Client: A tyrosine on one of the target's helices sits in the middle of the site, among charged neighbors. The target is the bifunctional sulfur carrier protein/thiazole synthase protein of Salinivirga cyanobacteriivorans, possibly just one domain of it.

Its sequence is: MIVNIKNITIFAEGKIKGANLKKTRRFTMKLQINHKEEQFEQNELTLYKLLEIKDLTFKRLLIRVNGKVINENEIGDTKLKDGDQLDIVRIISGG

The starting nanobody is: EVQLVESGGGVVQPGGSLRLSCVASRITVSTNFMAWYRQTPGNQRDWLATISTKGILMYADSVKGRFTVSRDNAKNTVYLQMNSLRPEDTALYYCRDLEGNYWGQGTLVTVSS

Predicted starting complex, target first:
Amino acid sequence: MIVNIKNITIFAEGKIKGANLKKTRRFTMKLQINHKEEQFEQNELTLYKLLEIKDLTFKRLLIRVNGKVINENEIGDTKLKDGDQLDIVRIISGG
Amino acid sequence: EVQLVESGGGVVQPGGSLRLSCVASRITVSTNFMAWYRQTPGNQRDWLATISTKGILMYADSVKGRFTVSRDNAKNTVYLQMNSLRPEDTALYYCRDLEGNYWGQGTLVTVSS
Repeated sequence: MIVNIKNITIFAEGKIKGANLKKTRRFTMKLQINHKEEQFEQNELTLYKLLEIKDLTFKRLLIRVNGKVINENEIGDTKLKDGDQLDIVRIISGG
Repeated sequence: EVQLVESGGGVVQPGGSLRLSCVASRITVSTNFMAWYRQTPGNQRDWLATISTKGILMYADSVKGRFTVSRDNAKNTVYLQMNSLRPEDTALYYCRDLEGNYWGQGTLVTVSS
């Protein structure tokens, strides 16, 4: 489950302890996944981590990132950035 | 510094089996995606298998059914069990921490009669 947090006042840059600061959760990434926007709290998000979050780890998938097909050999080297567009589709193939 | 130390390589006849070990230090194998790769001379490293933080296993088609990745969290070790070995499995085998992008130095497997 990806938690979206909006309308929370952004508190000052840097960490100020003991001050009466409004705390906010900041989503650091937005991704378009299968034509839906999803927001993530992670500052760094690998493709493997995304698949784990979505419970798709190690399923037989067609994965595109910004239109480029990502082969199984490339998943370990694929890092996601804010604004990336992903298509993630299960592949059902006959023997 | 993070270290990954592979072991268990050696010379084996076709049809034989080997178990490779990857002992990690300064990372915890259960909290990271861990993977096995292999490399033949003149070629890029080929991905073979990955174990997720949840213990879910993924294999390249070329080794599915013959190789099994596993881990022992108490020993901070990842394993690659290789069965039904073929001459084309001859390669330098590497363990990789995918989160920190750390590689071991590799262990050599030679499949030859």

How do they meet?

Consultant: All structures and binding effects here are computed from modelled interfaces, not measured. Numbering runs sequentially along each chain, with no antibody scheme.

That tyrosine is the target's Y48. The binder surrounds it with F33 from CDR1, T50 and M58 from CDR2, and L98 from CDR3, with T50 also forming a hydrogen bond to it. Binder T53 hydrogen-bonds to target E52, and binder R96 makes a salt bridge with target D77. In the binder's framework, W47 rests against target E72 and N73, while D61 lies near the like charge of E72. Each variant is compared with the parent sequence, meaning the best design up to that point.

Client: What does K to H at position 54 do?

Consultant: Predicted binding is reduced. The binder's K54, in CDR2, lies against target E52, and with histidine there is no reliable pose. Histidine is shorter and mostly uncharged, so it probably suits this acidic patch less well.

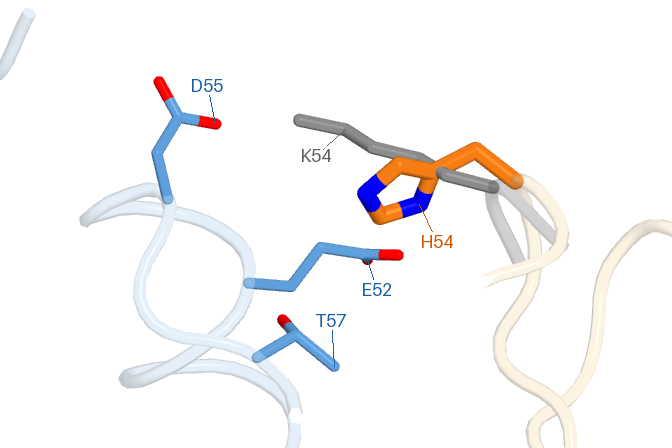
K to H at position 54, overlaid on the parent's pose near target E52, D55 and T57, with the old side chain gray, the new one orange and target residues blue. Dashes in these pictures mark polar contacts in a single prediction; the discussion ignores those that don't recur across predictions.

Client: And K to S at position 54?

Consultant: This variant is predicted to bind more weakly, and its placement is uncertain. Serine has neither the reach nor the charge that lysine offers target E52.

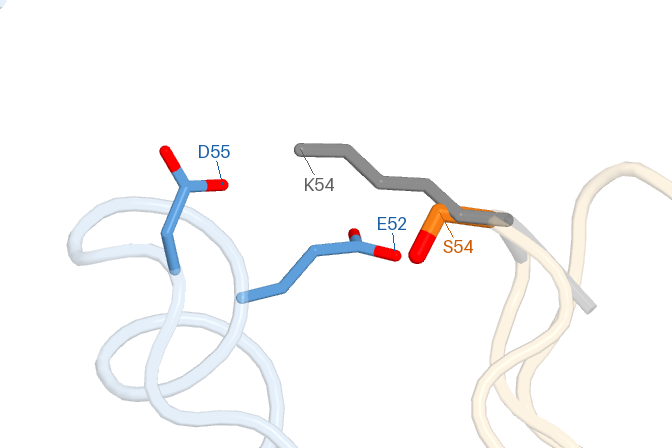
K to S at position 54, overlaid on the parent's pose beside target E52 and D55.

Client: What about F to W at position 33?

Consultant: It is predicted to bind worse. The binder's F33 fits against target Y48, K49 and E52, whereas tryptophan yields no dependable complex. The larger ring system may be too bulky for that space.

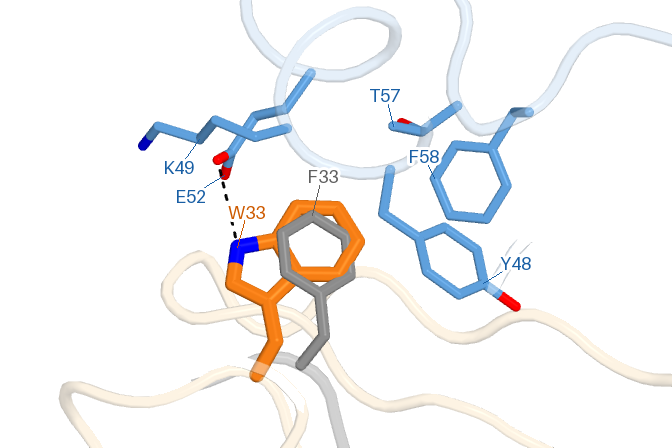
F to W at position 33, with target Y48, K49, E52, T57 and F58.

Client: In CDR3, how does E to K at position 99 fare?

Consultant: Predicted binding is reduced. The binder's E99 only grazes target T46 and K79, yet the lysine variant finds no convincing pose. Reversing the charge near target K49 and K79 plausibly introduces repulsion.

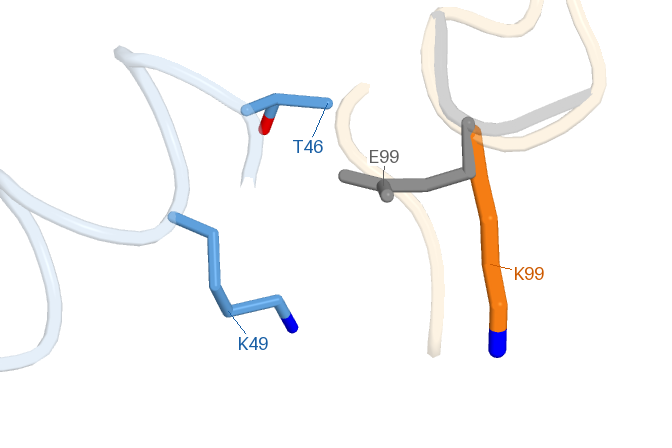
E to K at position 99, overlaid on the parent's pose near target T46 and K49.

Client: And E to D at position 99?

Consultant: Predicted binding is essentially unchanged. Aspartate keeps the negative charge and trades faint contact with target T46 and K79 for equally faint contact with K49. The parent sequence stays as it is.

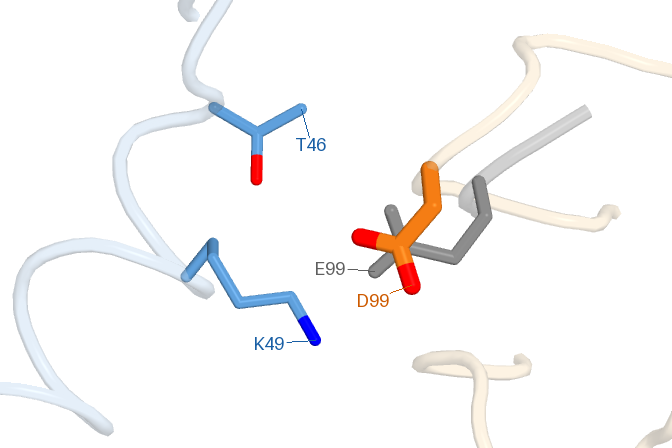
E to D at position 99, with target T46 and K49.

Client: What happens with K to R at position 54?

Consultant: The variant is predicted to bind about as well as the parent sequence. Where lysine leans on target E52, arginine forms a salt bridge with target D55. Meanwhile, binder T53 loses its backbone hydrogen bond to target E52, and binder I56 loses its packing on target T57. These changes may cancel, and lysine stays. Taken with histidine and serine, this suggests the position prefers a long, positive side chain.

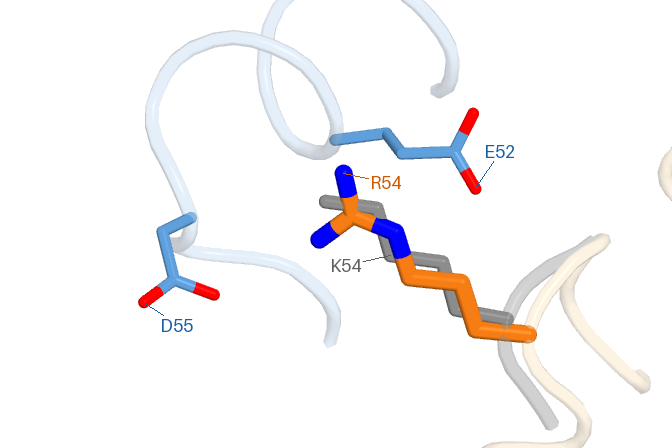
K to R at position 54, with target E52 and D55.

Client: How about F to S at position 33?

Consultant: Predicted binding is reduced, and no trustworthy pose emerges. Serine removes the ring that covers target Y48, K49 and E52, probably leaving a gap.

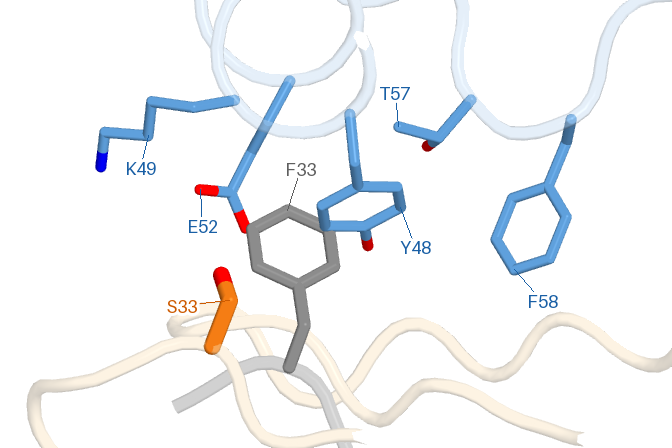
F to S at position 33, with target Y48, K49, E52, T57 and F58.

Client: And F to Y at position 33?

Consultant: This one is predicted to bind more weakly, with no clear arrangement on the target. Tyrosine adds only a hydroxyl, which may lack room or a partner. Since larger, smaller and more polar replacements all lose, phenylalanine seems closely matched to the surface around target Y48.

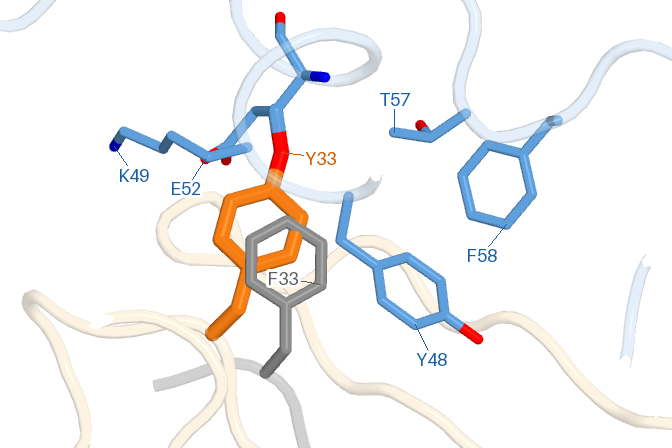
F to Y at position 33, with target Y48, K49, E52, T57 and F58.

Client: What does S to I at position 52 of the binder do?

Consultant: The variant is predicted to bind worse. The binder's S52, in CDR2, just brushes target E52 and T57, and with isoleucine the pose is unresolved. A branched, nonpolar group may crowd that polar spot.

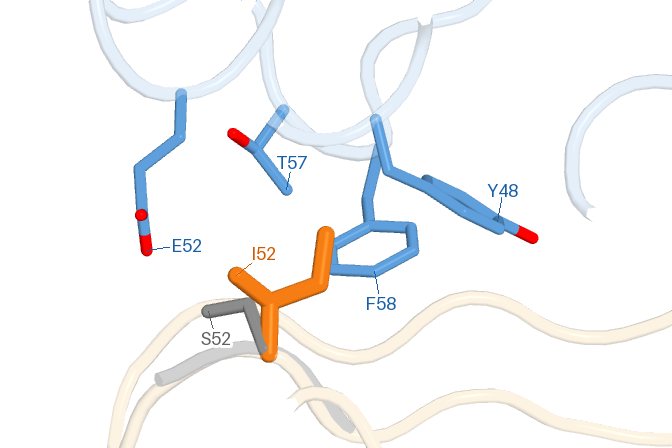
S to I at position 52, overlaid on the parent's pose near target Y48, E52, T57 and F58.

Client: And S to K at position 52?

Consultant: Predicted binding is reduced, without a dependable pose. Lysine could in principle pair with target E52, but like isoleucine it is much larger than serine. Limited space would account for both results.

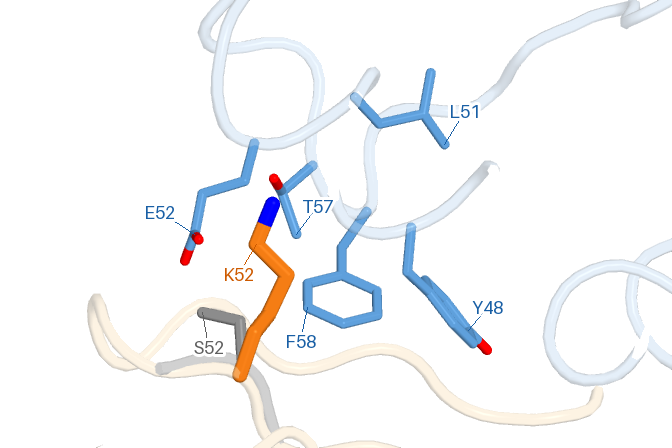
S to K at position 52, overlaid on the parent's pose near target Y48, L51, E52, T57 and F58.

Client: What about E to F at position 99?

Consultant: It is predicted to bind more weakly, and the model cannot place it with confidence. A nonpolar ring replaces the acid near target T46 and K79, presumably giving up attraction to the nearby lysines.

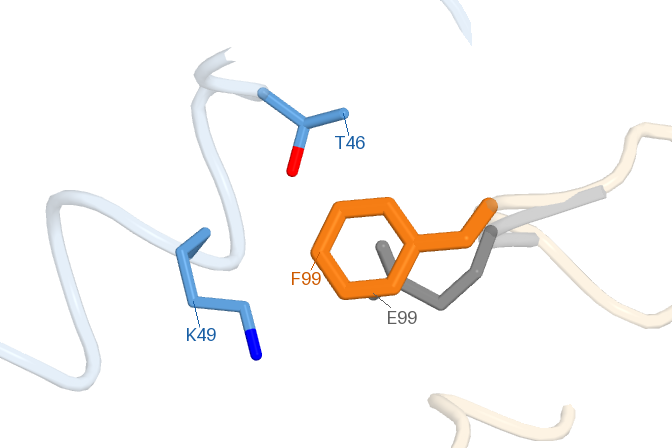
E to F at position 99, overlaid on the parent's pose near target T46 and K49.

Client: How does L to I at position 98 fare?

Consultant: Predicted binding is greatly improved. Both side chains pack against target Y48 and G76, so the visible differences lie elsewhere. Binder S52 gains a hydrogen bond to target E52, and binder R96 gains one to the backbone of target G76. Isoleucine branches closer to the main chain and may seat CDR3 a little differently. This variant becomes the parent sequence.

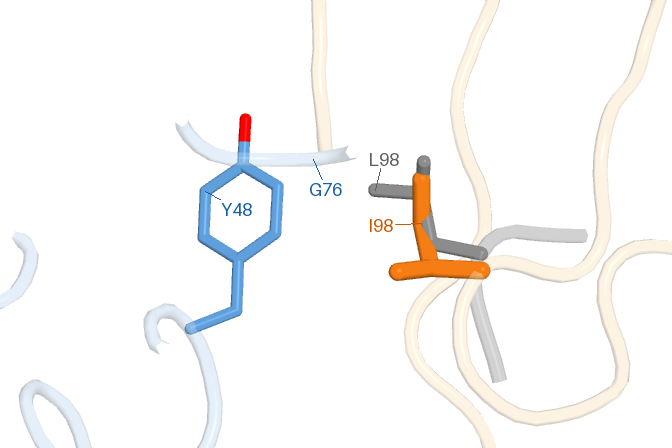
L to I at position 98, with target Y48 and G76.

Client: What about L to G at position 57 of the binder?

Consultant: This variant is predicted to bind better. Leucine and glycine alike make only glancing contact with target F58. Binder T53 gains packing against target E52, and binder M58 against target F58. However, binder W47 loses hydrogen bonds to target Y48 and N73, and binder S52 loses its bond to target E52.

That mixed exchange does not clearly explain the gain, though glycine may let CDR2 settle more comfortably. The edit joins I98 in the parent sequence.

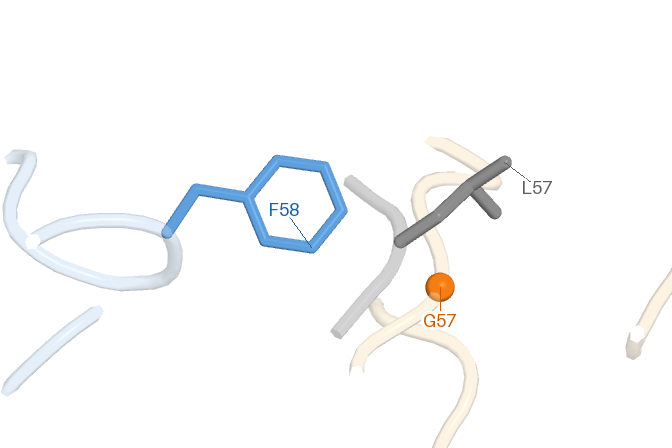
L to G at position 57, with target F58.

Client: And M to G at position 58 of the binder?

Consultant: The variant is predicted to bind much more tightly. Methionine presses against target F58, which glycine scarcely reaches, but binder T53 gains a backbone hydrogen bond to target E52. Removing the side chain may let CDR2 approach the helix more closely, so a residue in contact is not necessarily a helpful one. The parent sequence now carries G57, G58 and I98.

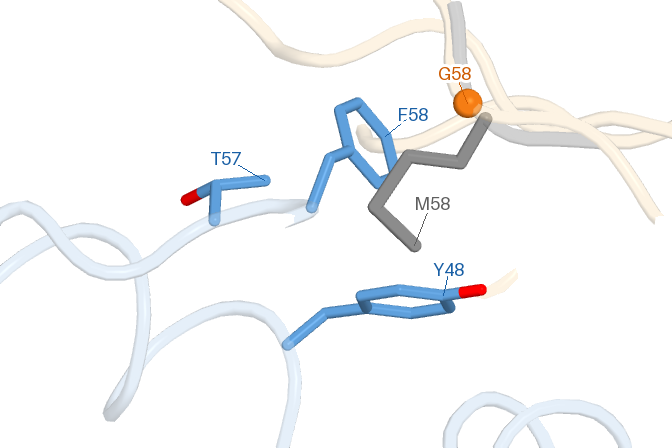
M to G at position 58, with target Y48, T57 and F58.

Client: What does E to D at position 99 do in this background?

Consultant: Predicted binding is about the same. The binder's E99 now packs against target T46 and hydrogen-bonds to it. Aspartate does likewise and adds packing and a salt bridge with target K49. The extra contacts bring no clear benefit, perhaps because exposed salt bridges compete with water. Glutamate stays.

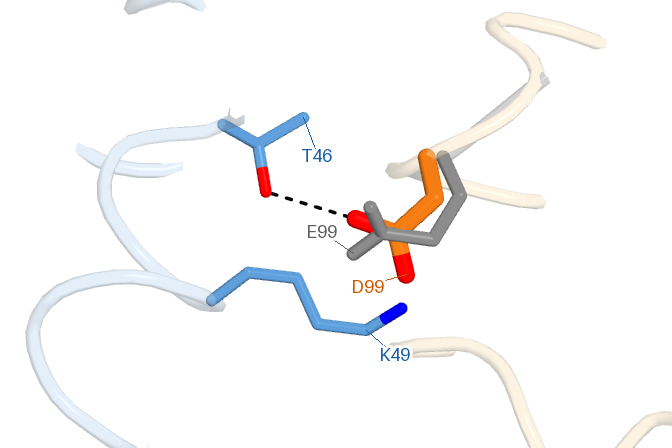
E to D at position 99, with target T46 and K49.

Client: How about I to P at position 56?

Consultant: Predicted binding is sharply reduced. The binder's I56 rests on target F58, and the proline variant has no credible pose. Proline shrinks that hydrophobic contact and constrains the CDR2 backbone, either of which could be responsible.

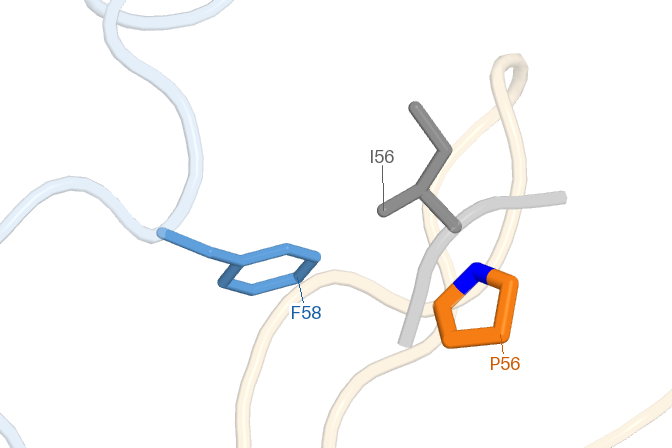
I to P at position 56, overlaid on the parent's pose beside target F58.

Client: And I to L at position 98?

Consultant: Predicted binding is roughly unchanged. Leucine still packs against target Y48 and G76, although binder R96 loses its hydrogen bond to the G76 backbone and binder E99 no longer packs on target T46. Isoleucine's earlier large advantage may therefore depend on the background, which now includes the new glycines. The contacts do not settle why. The parent sequence keeps I98.

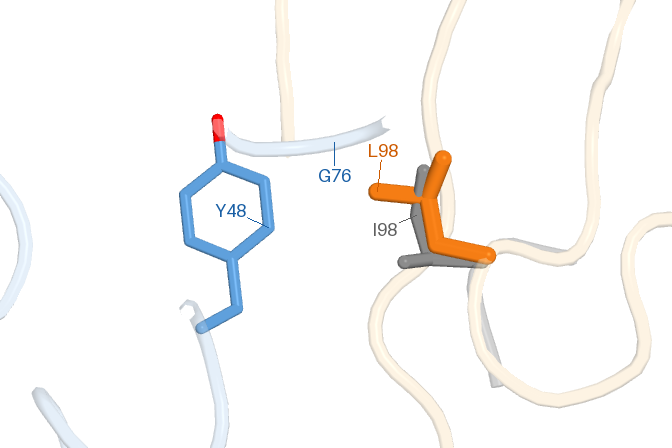
I to L at position 98, with target Y48 and G76.

Client: What happens with R to I at position 96?

Consultant: It is predicted to bind far worse. The binder's R96, in CDR3, forms a salt bridge with target D77 and a hydrogen bond to the backbone of target G76. An isoleucine side chain can do neither, and the pose becomes unreliable, suggesting that arginine anchors this side of the interface.

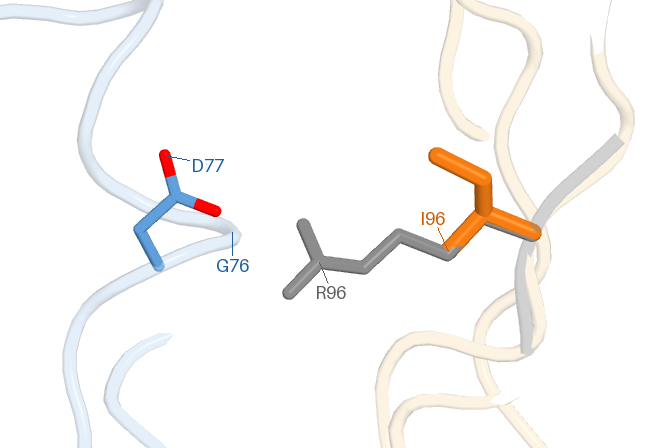
R to I at position 96, overlaid on the parent's pose near target G76 and D77.

Client: And E to H at position 99?

Consultant: The variant is predicted to bind much more weakly. Glutamate packs against target T46 and hydrogen-bonds to it, while histidine gives no well-defined complex. Only aspartate has matched glutamate here, so negative charge near target K49 seems to be what counts.

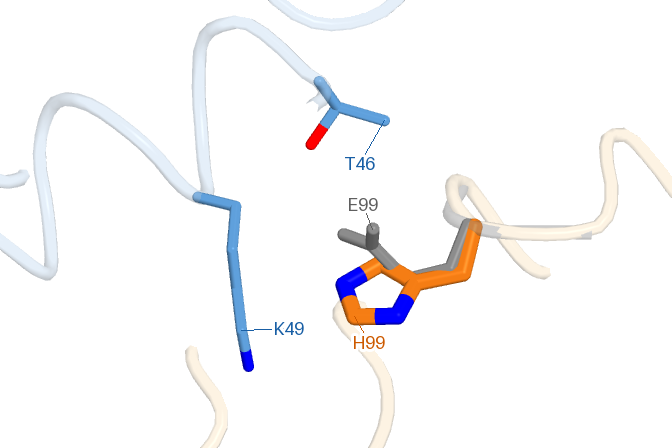
E to H at position 99, overlaid on the parent's pose near target T46 and K49.

Client: Which design comes out best overall?

Consultant: The one combining L to G at position 57, M to G at position 58 and L to I at position 98. It is predicted to bind far better than the starting nanobody, with a confidently modelled interface.

Its sequence is: EVQLVESGGGVVQPGGSLRLSCVASRITVSTNFMAWYRQTPGNQRDWLATISTKGIGGYADSVKGRFTVSRDNAKNTVYLQMNSLRPEDTALYYCRDIEGNYWGQGTLVTVSS

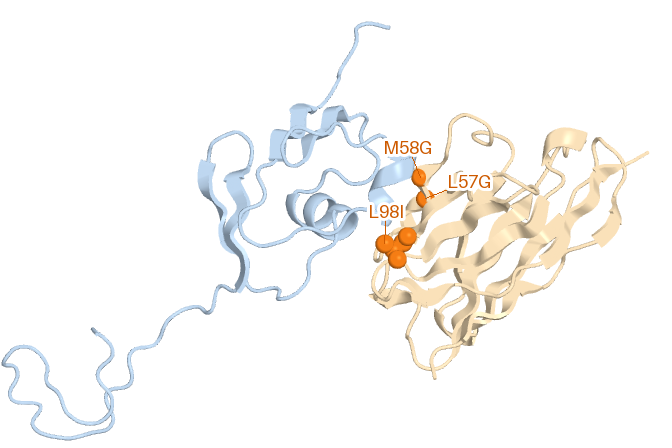
The final complex, with the target pale blue, the binder pale orange and side chains that differ from the start as orange spheres.

Client: So what does this target want from a binder?

Consultant: The predictions favor close packing around target Y48, supplied by phenylalanine at binder position 33 and isoleucine at 98, where leucine does about as well once the glycines are present. Around that core, they favor arginine at binder 96 for target G76 and D77, an acid at binder 99 near target T46 and K49, and lysine or arginine at binder 54 by the target's acidic patch.

In CDR2, they favor a small serine at 52, glycines at 57 and 58, and I56 against target F58. Binder T50 hydrogen-bonds to target Y48, binder T53 does so to target E52, and binder W47 packs on target E72 and N73, though no variant tests these positions.

The predictions argue against replacing the binder's F33, even with tyrosine or tryptophan, adding bulk at 52, putting proline at 56, or giving up the positive charges at 54 and 96 or the negative charge at 99.